The binder, an antibody Fv, covers a surface of the DUF2712 domain-containing protein from Bifidobacterium mongoliense made up of an N-terminal segment, strands bearing tryptophans and charged residues, and a loop of mostly small residues around a leucine. The structures and binding effects described here are plausible, but all are computed rather than measured.

Target: MYAWSNTYRTPPRAKQDRSSSYVKLNAKSNGGSIWAWIETPSSTNVGTAVVNVGVGQQRFITQNVYENGYRQALLGVSDANSDLAAAKVSGVWSSDSV

Starting design: VH: DVKLQESGGGLVQPGGSLKLSCAASGFTISSYDMSWVRQTPEKRLEWVAWISSYRGTTYYPDTVKGRFTISRDNAKNTLYLQMNSLKEDTAMYYCARDSYRPQLKRLMEVWGAGTTVTVSS VL: DIQMTQSPSSLSASLGGKVTITCKASQDIHSNLAWYQHKPGKGPRLLIHWTSRLQPGIPSRFSGSGSGRDYSFSISNLEPEDIATYYCLQYYSPYTFGGGTKLEIK

Co-folded model of the target and the binder:
Amino acid sequence: MYAWSNTYRTPPRAKQDRSSSYVKLNAKSNGGSIWAWIETPSSTNVGTAVVNVGVGQQRFITQNVYENGYRQALLGVSDANSDLAAAKVSGVWSSDSV
Amino acid sequence: DVKLQESGGGLVQPGGSLKLSCAASGFTISSYDMSWVRQTPEKRLEWVAWISSYRGTTYYPDTVKGRFTISRDNAKNTLYLQMNSLKEDTAMYYCARDSYRPQLKRLMEVWGAGTTVTVSS
Amino acid sequence: DIQMTQSPSSLSASLGGKVTITCKASQDIHSNLAWYQHKPGKGPRLLIHWTSRLQPGIPSRFSGSGSGRDYSFSISNLEPEDIATYYCLQYYSPYTFGGGTKLEIK
């Protein structure tokens, strides 16, 4: 992403149970790591963990999306490197880990 | 408590220079991205400088680039704005701290109350 | 540079009522839009980030929406403490504030 914010939010996906979400970072053009967390389209108040994910790493992300009555979740990511370099990232994520 | 307090404003002639200070308390200034934002007499807000917590990289809009320099003194926990070749720069100047939260990257969350700079002949 | 056109420049409304403020960007800002409240003698206060995400402690009567170039901010159930000037901020490239909207309660 080339935005000044160096932040991206995915399109939402269905959240079907109370399980943790999942993220894996496959590649990052400027190296280093990302921060990753879970939101809903309308709210960040879901008790999300904010996890650091290096290239080749995968993490579970705990949150209360389903418990709080929401049925959609999205992944937020930002560049952890805190520099001006643009970052292109690739990876996978899932709203429910089971 | 997290607080920012600006000082050093005043009256200055066109072409002159002025250095603003922003004293930080309740947090370590070197751990956060910091900005200066000004409010013009027309009540418009304009960002004028940014300094990163990482390696101290700086960034400026074209309106002030080459004239303004943002810096910090980590020992004094203080942010500065050196303003040179002053012209249409009359404004209330605020310092602002970025959020520590990755969800709010590049967003100014904590602000001071401002200090006034008047450029008048 | 991204220009932000904020409307209206001033607004008068009744207690308990609802107001809506809009910002239009000169290009797509991909939801990188925040809303600030500014009262005299104080620094601006961040209310909303990423178009619609309320900051902790901000009442749910504040809301934001939009996408692309077109964004809106609303306050319902107006209270006396809502008297302020409100600004949008695009932070896609790097920062541009809207021109502000002064809210008065009659």
């Amino acid at each position: 992403m080339y935005a000044w914010s160096n932040t991206y939010r995915t399109p939402p996906r269905a959240k079907q149970d109370r399980s943790s979400s999942y993220v894996k970072l496959n590649a990052k053009s400027n190296g280093g790591s990302i921060w990753a967390w879970i939101e809903t389209p309308s709210s960040t108040n879901v008790g999300t963990a904010v996890v650091n994910v290096g290239v080749g790493q995968q993490r579970f992300i705990t949150q209360n999306v389903y418990e709080n009555g929401y049925r959609q979740a999205l992944l937020g990511v930002s560049d952890a490197n805190s520099d001006l370099a643009a970052a292109k990232v690739s990876g996978v994520w899932s709203s429910d880990s089971v | 408590d997290v607080k920012l307090q600006e000082s050093g404003g005043g009256l200055v002639q066109p072409g002159g220079s002025l250095k603003l200070s922003c004293a930080a308390s309740g947090f370590t200034i070197s751990s956060y991205d910091m900005s200066w934002v000004r409010q013009t007499p027309e009540k418009r807000l304009e960002w004028v400088a940014w300094i990163s917590s990482y390696r101290g990289t700086t960034y400026y809009p074209d309106t002030v680039k080459g004239r303004f320099t943002i810096s910090r003194d980590n020992a004094k926990n203080t942010l500065y704005l050196q303003m040179n070749s002053l012209k249409e720069d009359t404004a209330m100047y605020y310092c602002a701290r970025d959020s520590y939260r990755p969800q709010l990257k590049r967003l100014m969350e904590v602000w001071g109350a401002g200090t006034t700079v008047t450029v008048s002949s | 540079d991204i220009q932000m056109t904020q409307s209206p420049s001033s607004l008068s409304a009744s207690l308990g009522g609802k107001v809506t403020i809009t910002c239009k960007a000169s290009q797509d800002i991909h939801s990188n839009l925040a809303w600030y409240q500014h009262k005299p003698g104080k620094g601006p206060r961040l209310l909303i980030h990423w178009t619609s995400r309320l900051q902790p402690g901000i009442p749910s009567r504040f809301s934001g929406s939009g996408s692309g170039r077109d964004y809106s901010f609303s306050i319902s159930n107006l209270e006396p403490e809502d008297i302020a000037t409100y600004y949008c901020l695009q932070y896609y490239s790097p920062y541009t504030f809207g021109g502000g909207t002064k809210l008065e309660i009659k």

Numbering is sequential along each chain. Binder residues are marked heavy or light, and unmarked residues are the target's. Each round mutates the parent sequence, the best design so far.

## Round 1

Heavy tyrosine 54, which rests against Ser82 and Asp83, changes to serine, and light serine 93, which grazes Trp4, to asparagine. The variant is predicted to perform better than the parent sequence and replaces it. Heavy Ser54 only brushes Ser82, light Asn93 meets Ser5, and the pose shifts, bringing heavy Trp47 against Leu84. The smaller heavy-chain residue may let the target loop settle differently.

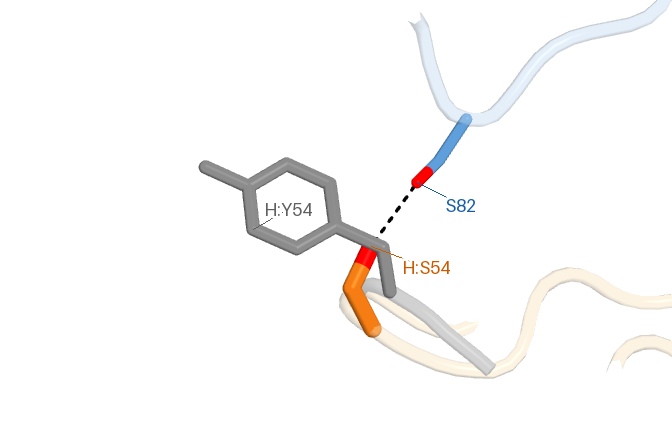
Heavy tyrosine 54 to serine near Ser82, with the old binder laid onto the new pose (old side chain gray, new orange, target blue). Dashes in these pictures mark polar contacts in a single prediction; some don't hold up in repeat predictions, and the text doesn't count them.

## Round 2

Both chains receive tryptophan 50 to tyrosine. The heavy tryptophan contacts Asp83 and Leu84, the light one Thr7 and Arg9. The variant likely ranks below the parent sequence, which is kept. Heavy Tyr50 retains only Leu84 and light Tyr50 only Arg9, suggesting that the smaller rings cover too little surface.

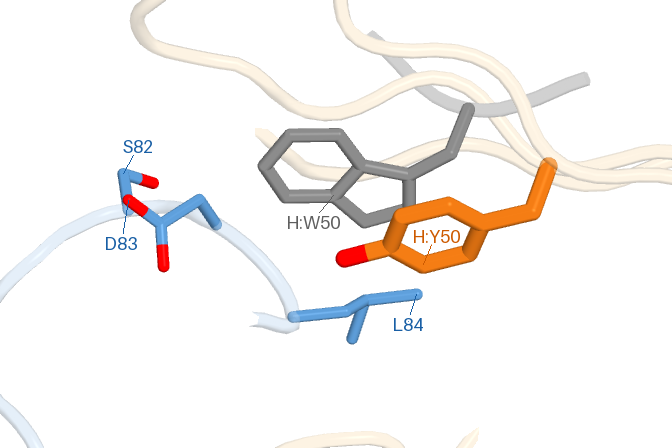
Heavy tryptophan 50 to tyrosine beside Ser82, Asp83 and Leu84.

## Round 3

Light arginine 53, salt-bridged to Glu39 but close to Arg9, changes to aspartate, and light tyrosine 91, against Asn6, to tryptophan. Predicted binding is impaired, and neither mutation is kept. Light Asp53 pairs with Arg9 instead, while light Trp91 preserves the Asn6 contacts. Glu39 may be the more useful partner, although the larger ring could also be responsible.

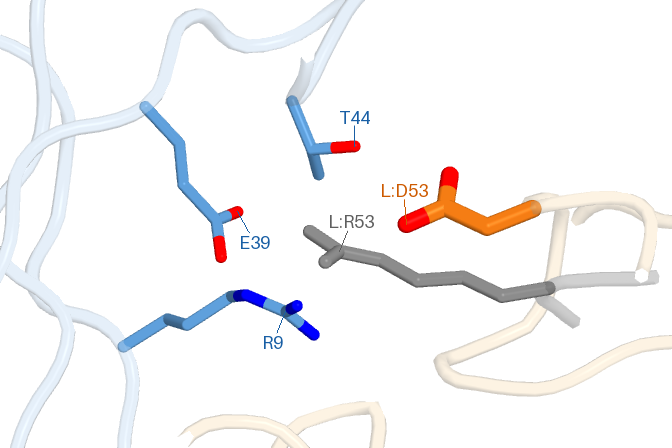
Light arginine 53 to aspartate with Arg9, Glu39 and Thr44.

## Round 4

Heavy glutamine 103 to phenylalanine accompanies heavy arginine 106 to tryptophan. The glutamine lies against Trp37, and the arginine hydrogen-bonds to the backbone of Ser5, Leu84 and Ala85. According to the prediction, the binder becomes far worse at holding the target, and the parent sequence stays. No reliable pose emerges; two bulky rings may not fit where flexible polar chains do.

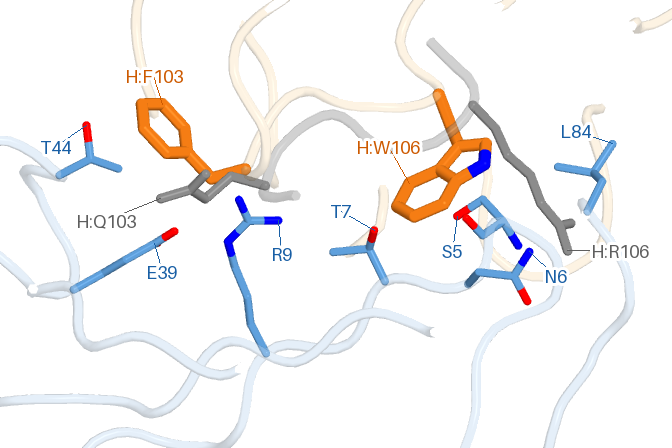
Heavy glutamine 103 to phenylalanine and arginine 106 to tryptophan near Ser5, Arg9 and Leu84.

## Round 5

Heavy tyrosine 100 changes to proline and heavy glutamate 109 to aspartate; neither original residue touches the target steadily. Modeling suggests a gain in affinity, and both mutations are carried forward. The new residues also lack steady contacts, so direct interactions do not explain the gain. Heavy Ser52 acquires hydrogen bonds to Ser82, perhaps an indirect effect of reshaping CDR-H3.

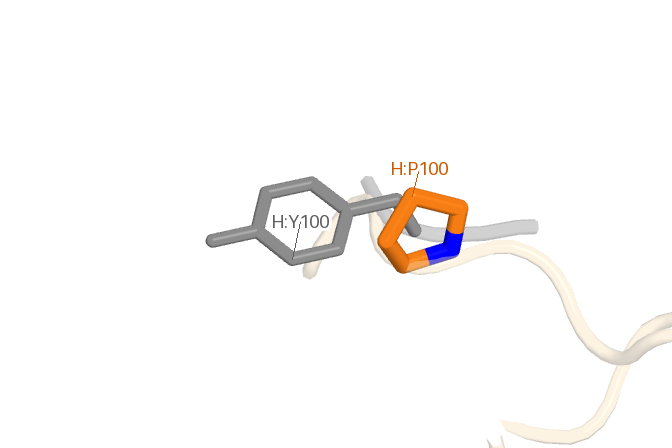
Heavy tyrosine 100 to proline, with no target residue close enough to draw.

## Round 6

Heavy arginine 106, bonded to the backbone of Ser5, Leu84 and Ala85, changes to lysine, and light asparagine 93, now just grazing Ser5, to arginine. The predicted effect is improved binding, and both are adopted. Heavy Lys106 loses those bonds but stays against Asn6 and Leu84, while light Arg93 skims Ala86. These contacts hardly explain the gain, though a new bond from heavy Tyr59 to Asp83 may contribute.

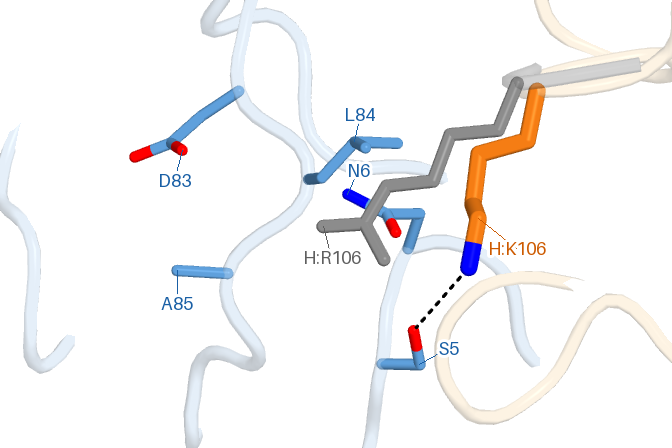
Heavy arginine 106 to lysine with Ser5, Asn6, Leu84 and Ala85.

## Round 7

Heavy lysine 106, against Asn6 and Leu84, returns to arginine, and light tryptophan 50, lying across Thr7 to Arg9, changes to arginine. The variant is predicted to perform far worse than the parent sequence and is dropped. Heavy Arg106 bonds to the Ser5 and Asp83 backbone, while light Arg50 pairs with Glu39 but approaches Arg9. Trading an aromatic face for a like charge is plausibly the larger cost.

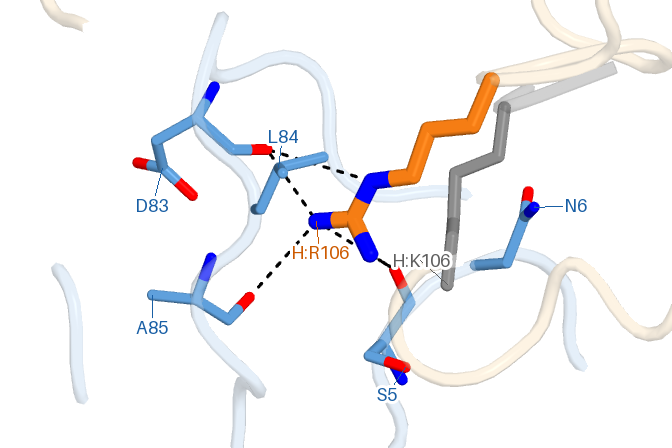
Heavy lysine 106 to arginine with Ser5, Asn6, Asp83 and Leu84.

## Round 8

Light arginine 93 changes to asparagine and light proline 94 to leucine, replacing marginal contacts with Ala86 and Leu84, respectively. The variant likely ranks above the parent sequence and succeeds it. Light Asn93 hydrogen-bonds to the Ala86 backbone, and light Leu94 nestles against Leu84 with a backbone-to-backbone bond. Leucine supplies the amide hydrogen that proline lacks, which may permit this pairing.

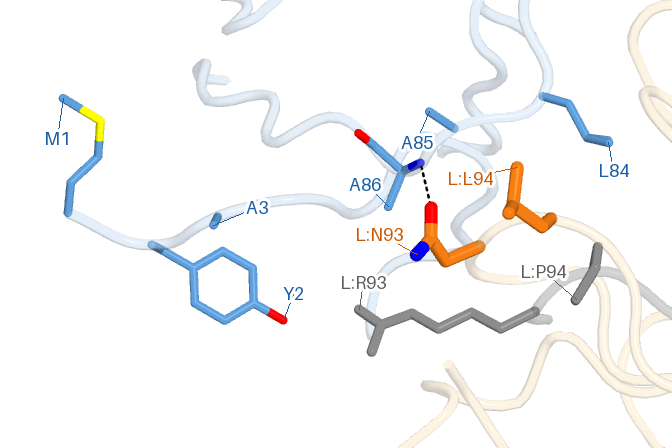
Light arginine 93 to asparagine and proline 94 to leucine beside Leu84, Ala85 and Ala86.

## Round 9

Heavy aspartate 33, hydrogen-bonded to Ser82, changes to serine, and light asparagine 93, bonded to the Ala86 backbone, to valine. Predicted binding is severely impaired, and the parent sequence stands. The variant cannot be placed with confidence. Valine's side chain cannot hydrogen-bond and serine is short, so both attachments to the loop may be lost.

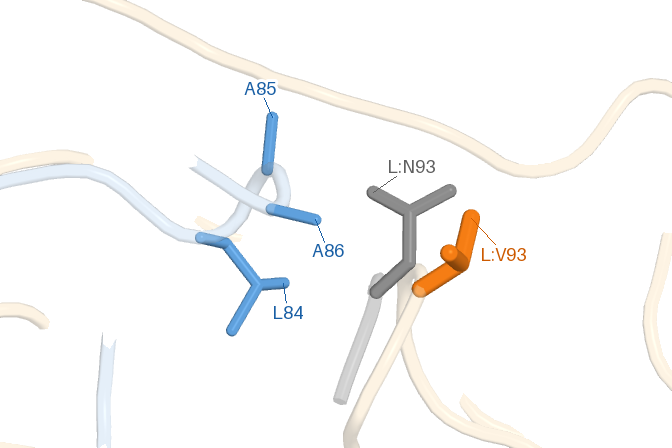
Light asparagine 93 to valine, laid onto the earlier pose, near Leu84, Ala85 and Ala86.

## Round 10

Heavy proline 102, seated on Trp35, Trp37 and Val50, changes to histidine, and heavy lysine 105, bonded to the Asp79 and Asn81 backbone, to leucine. The prediction makes the binder far worse at holding the target, so neither is retained. No dependable pose is found. Histidine may suit the hydrophobic patch poorly, and leucine offers backbone carbonyls no side-chain donor.

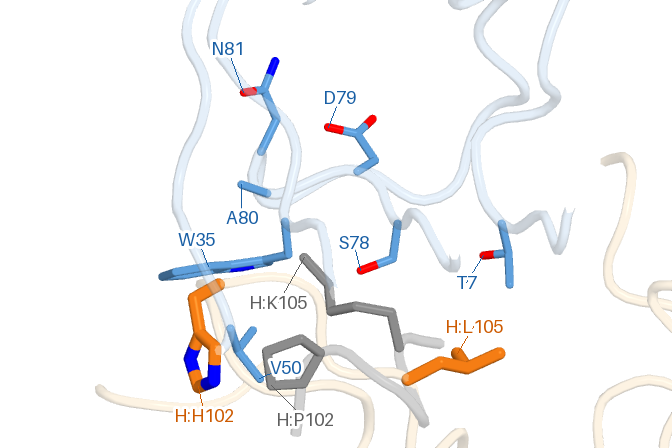
Heavy proline 102 to histidine and lysine 105 to leucine, laid onto the earlier pose, near Trp35, Val50, Asp79 and Asn81.

## Round 11

Heavy aspartate 33, bonded to Ser82, changes to isoleucine, and heavy arginine 55, brushing Asn81 and Ser82, to threonine. Modeling suggests a large loss of affinity, and the variant is discarded. Neither new residue contacts the target steadily, the pose shifts, and heavy Trp50 and heavy Ser52 lose contacts with Ser82. With round 9, this suggests that heavy Asp33 anchors the loop, although it is never mutated alone.

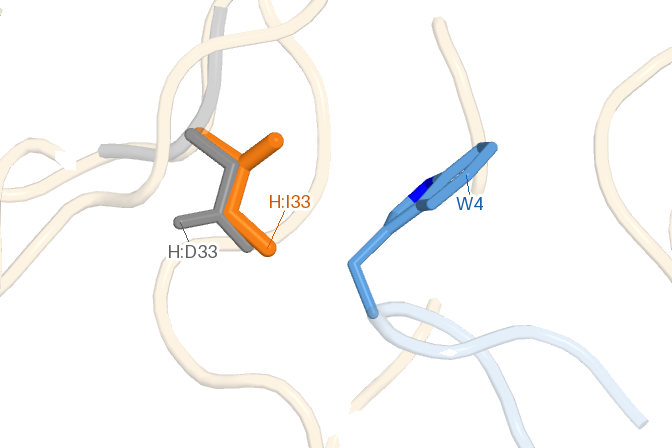
Heavy aspartate 33 to isoleucine with Trp4, the old binder laid onto the new pose.

## Round 12

Heavy serine 52, bonded to Ser82, changes to asparagine, and heavy tyrosine 59, which bonds to Asp83 and covers Asp83 to Ala85, to threonine. The predicted effect is sharply reduced binding, and the parent sequence remains. Heavy Asn52 still engages Ser82, but heavy Thr59 has no steady contact, so the missing ring is the likelier cause.

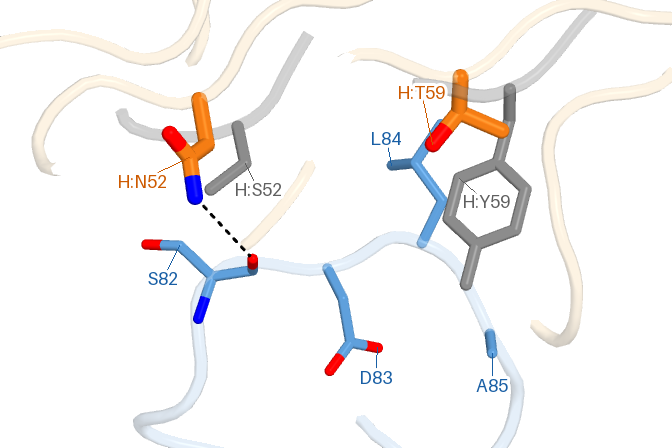
Heavy serine 52 to asparagine and tyrosine 59 to threonine along Ser82 to Ala85.

## Round 13

Light tryptophan 50, against Tyr8 and Arg9, changes to phenylalanine, and light arginine 53, paired with Glu39, to tyrosine. The variant is predicted to perform on par with the parent sequence, which is kept. Light Phe50 spans Thr7 to Arg9, and light Tyr53 leans on Arg9 while hydrogen-bonding to Glu39. Relief of charge repulsion may offset the lost salt bridge.

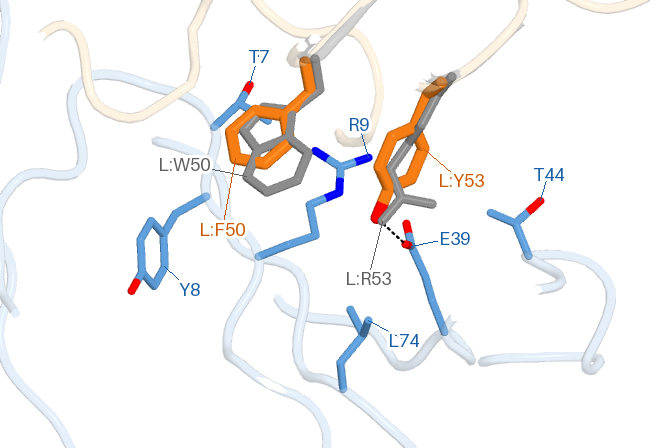
Light tryptophan 50 to phenylalanine and arginine 53 to tyrosine near Tyr8, Arg9 and Glu39.

## Round 14

Heavy tyrosine 59, covering Asp83 to Ala85, changes to methionine, and light arginine 53, paired with Glu39, to aspartate. The variant likely ranks far below the parent sequence and is set aside. Heavy Met59 reaches only Leu84, and light Asp53 sits near the similarly charged Glu39. Both the lost Asp83 bond and repulsion may contribute.

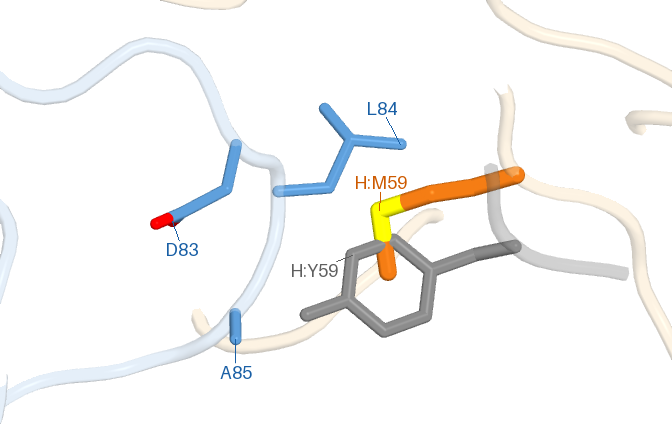
Heavy tyrosine 59 to methionine with Asp83, Leu84 and Ala85.

## Round 15

Heavy glutamine 103, against Trp37 and backbone-bonded to Arg9, changes to proline, and heavy lysine 105, contacting Ser78, Asp79 and Asn81, to arginine. Predicted binding is greatly impaired, and neither is kept. Heavy Arg105 bonds to the backbone from Asp79 to Asn81, but heavy Pro103 makes only glancing contacts and heavy Pro102 loses its Ser78 bond. A second consecutive proline probably distorts CDR-H3.

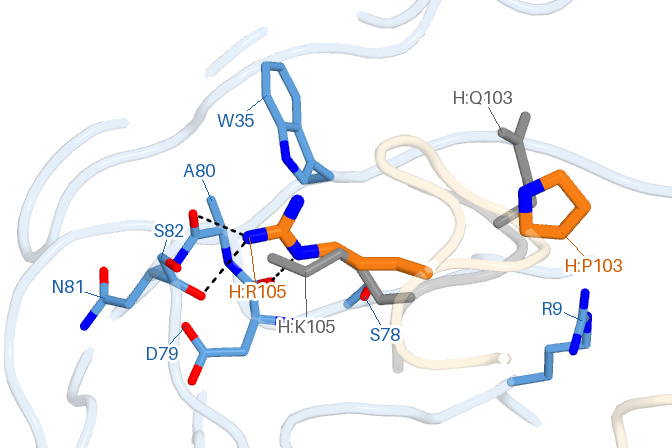
Heavy glutamine 103 to proline and lysine 105 to arginine near Arg9, Trp35 and Ser78 to Ser82.

## Overall design and target preferences

The round 8 variant is the best design, with predicted binding far better than at the start. It differs by heavy Ser54, Pro100, Lys106 and Asp109, and light Asn93 and Leu94.

Final design: VH: DVKLQESGGGLVQPGGSLKLSCAASGFTISSYDMSWVRQTPEKRLEWVAWISSSRGTTYYPDTVKGRFTISRDNAKNTLYLQMNSLKEDTAMYYCARDSPRPQLKKLMDVWGAGTTVTVSS VL: DIQMTQSPSSLSASLGGKVTITCKASQDIHSNLAWYQHKPGKGPRLLIHWTSRLQPGIPSRFSGSGSGRDYSFSISNLEPEDIATYYCLQYYNLYTFGGGTKLEIK

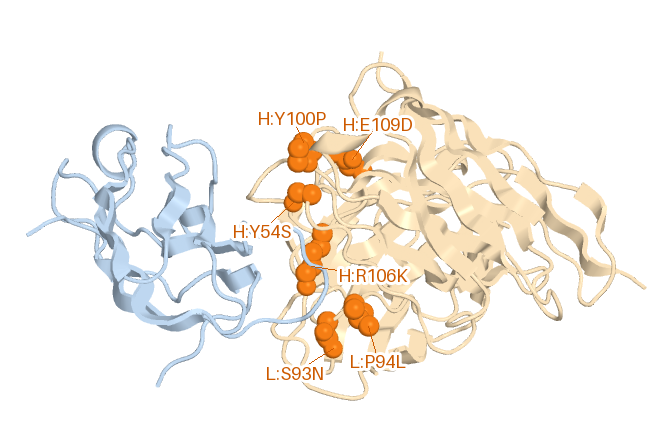
The final complex, with the target pale blue, the binder pale orange and side chains that differ from the start as orange spheres.

Because mutations come in pairs, single-position preferences are inferences. The predictions favor enclosing the loop from Ser82 to Ala86. Short polar side chains at heavy 33, 52 and 53 hydrogen-bond to Ser82, heavy Trp47, Trp50 and Tyr59 and light Leu94 surround Leu84, and light Asn93 holds the Ala86 backbone. In CDR-H3, they favor compact heavy Pro102 on the tryptophan patch, heavy Gln103 with its backbone bond to Arg9, and lysines at heavy 105 and 106 reaching backbone carbonyls. Near Arg9, they favor an aromatic ring at light 50 and a partner for Glu39, arginine or tyrosine, at light 53.

The predictions disfavor positive charge at light 50, negative charge at light 53, replacement of heavy Asp33 or heavy Tyr59, and aromatic rings or an extra proline at the contacting tip of CDR-H3.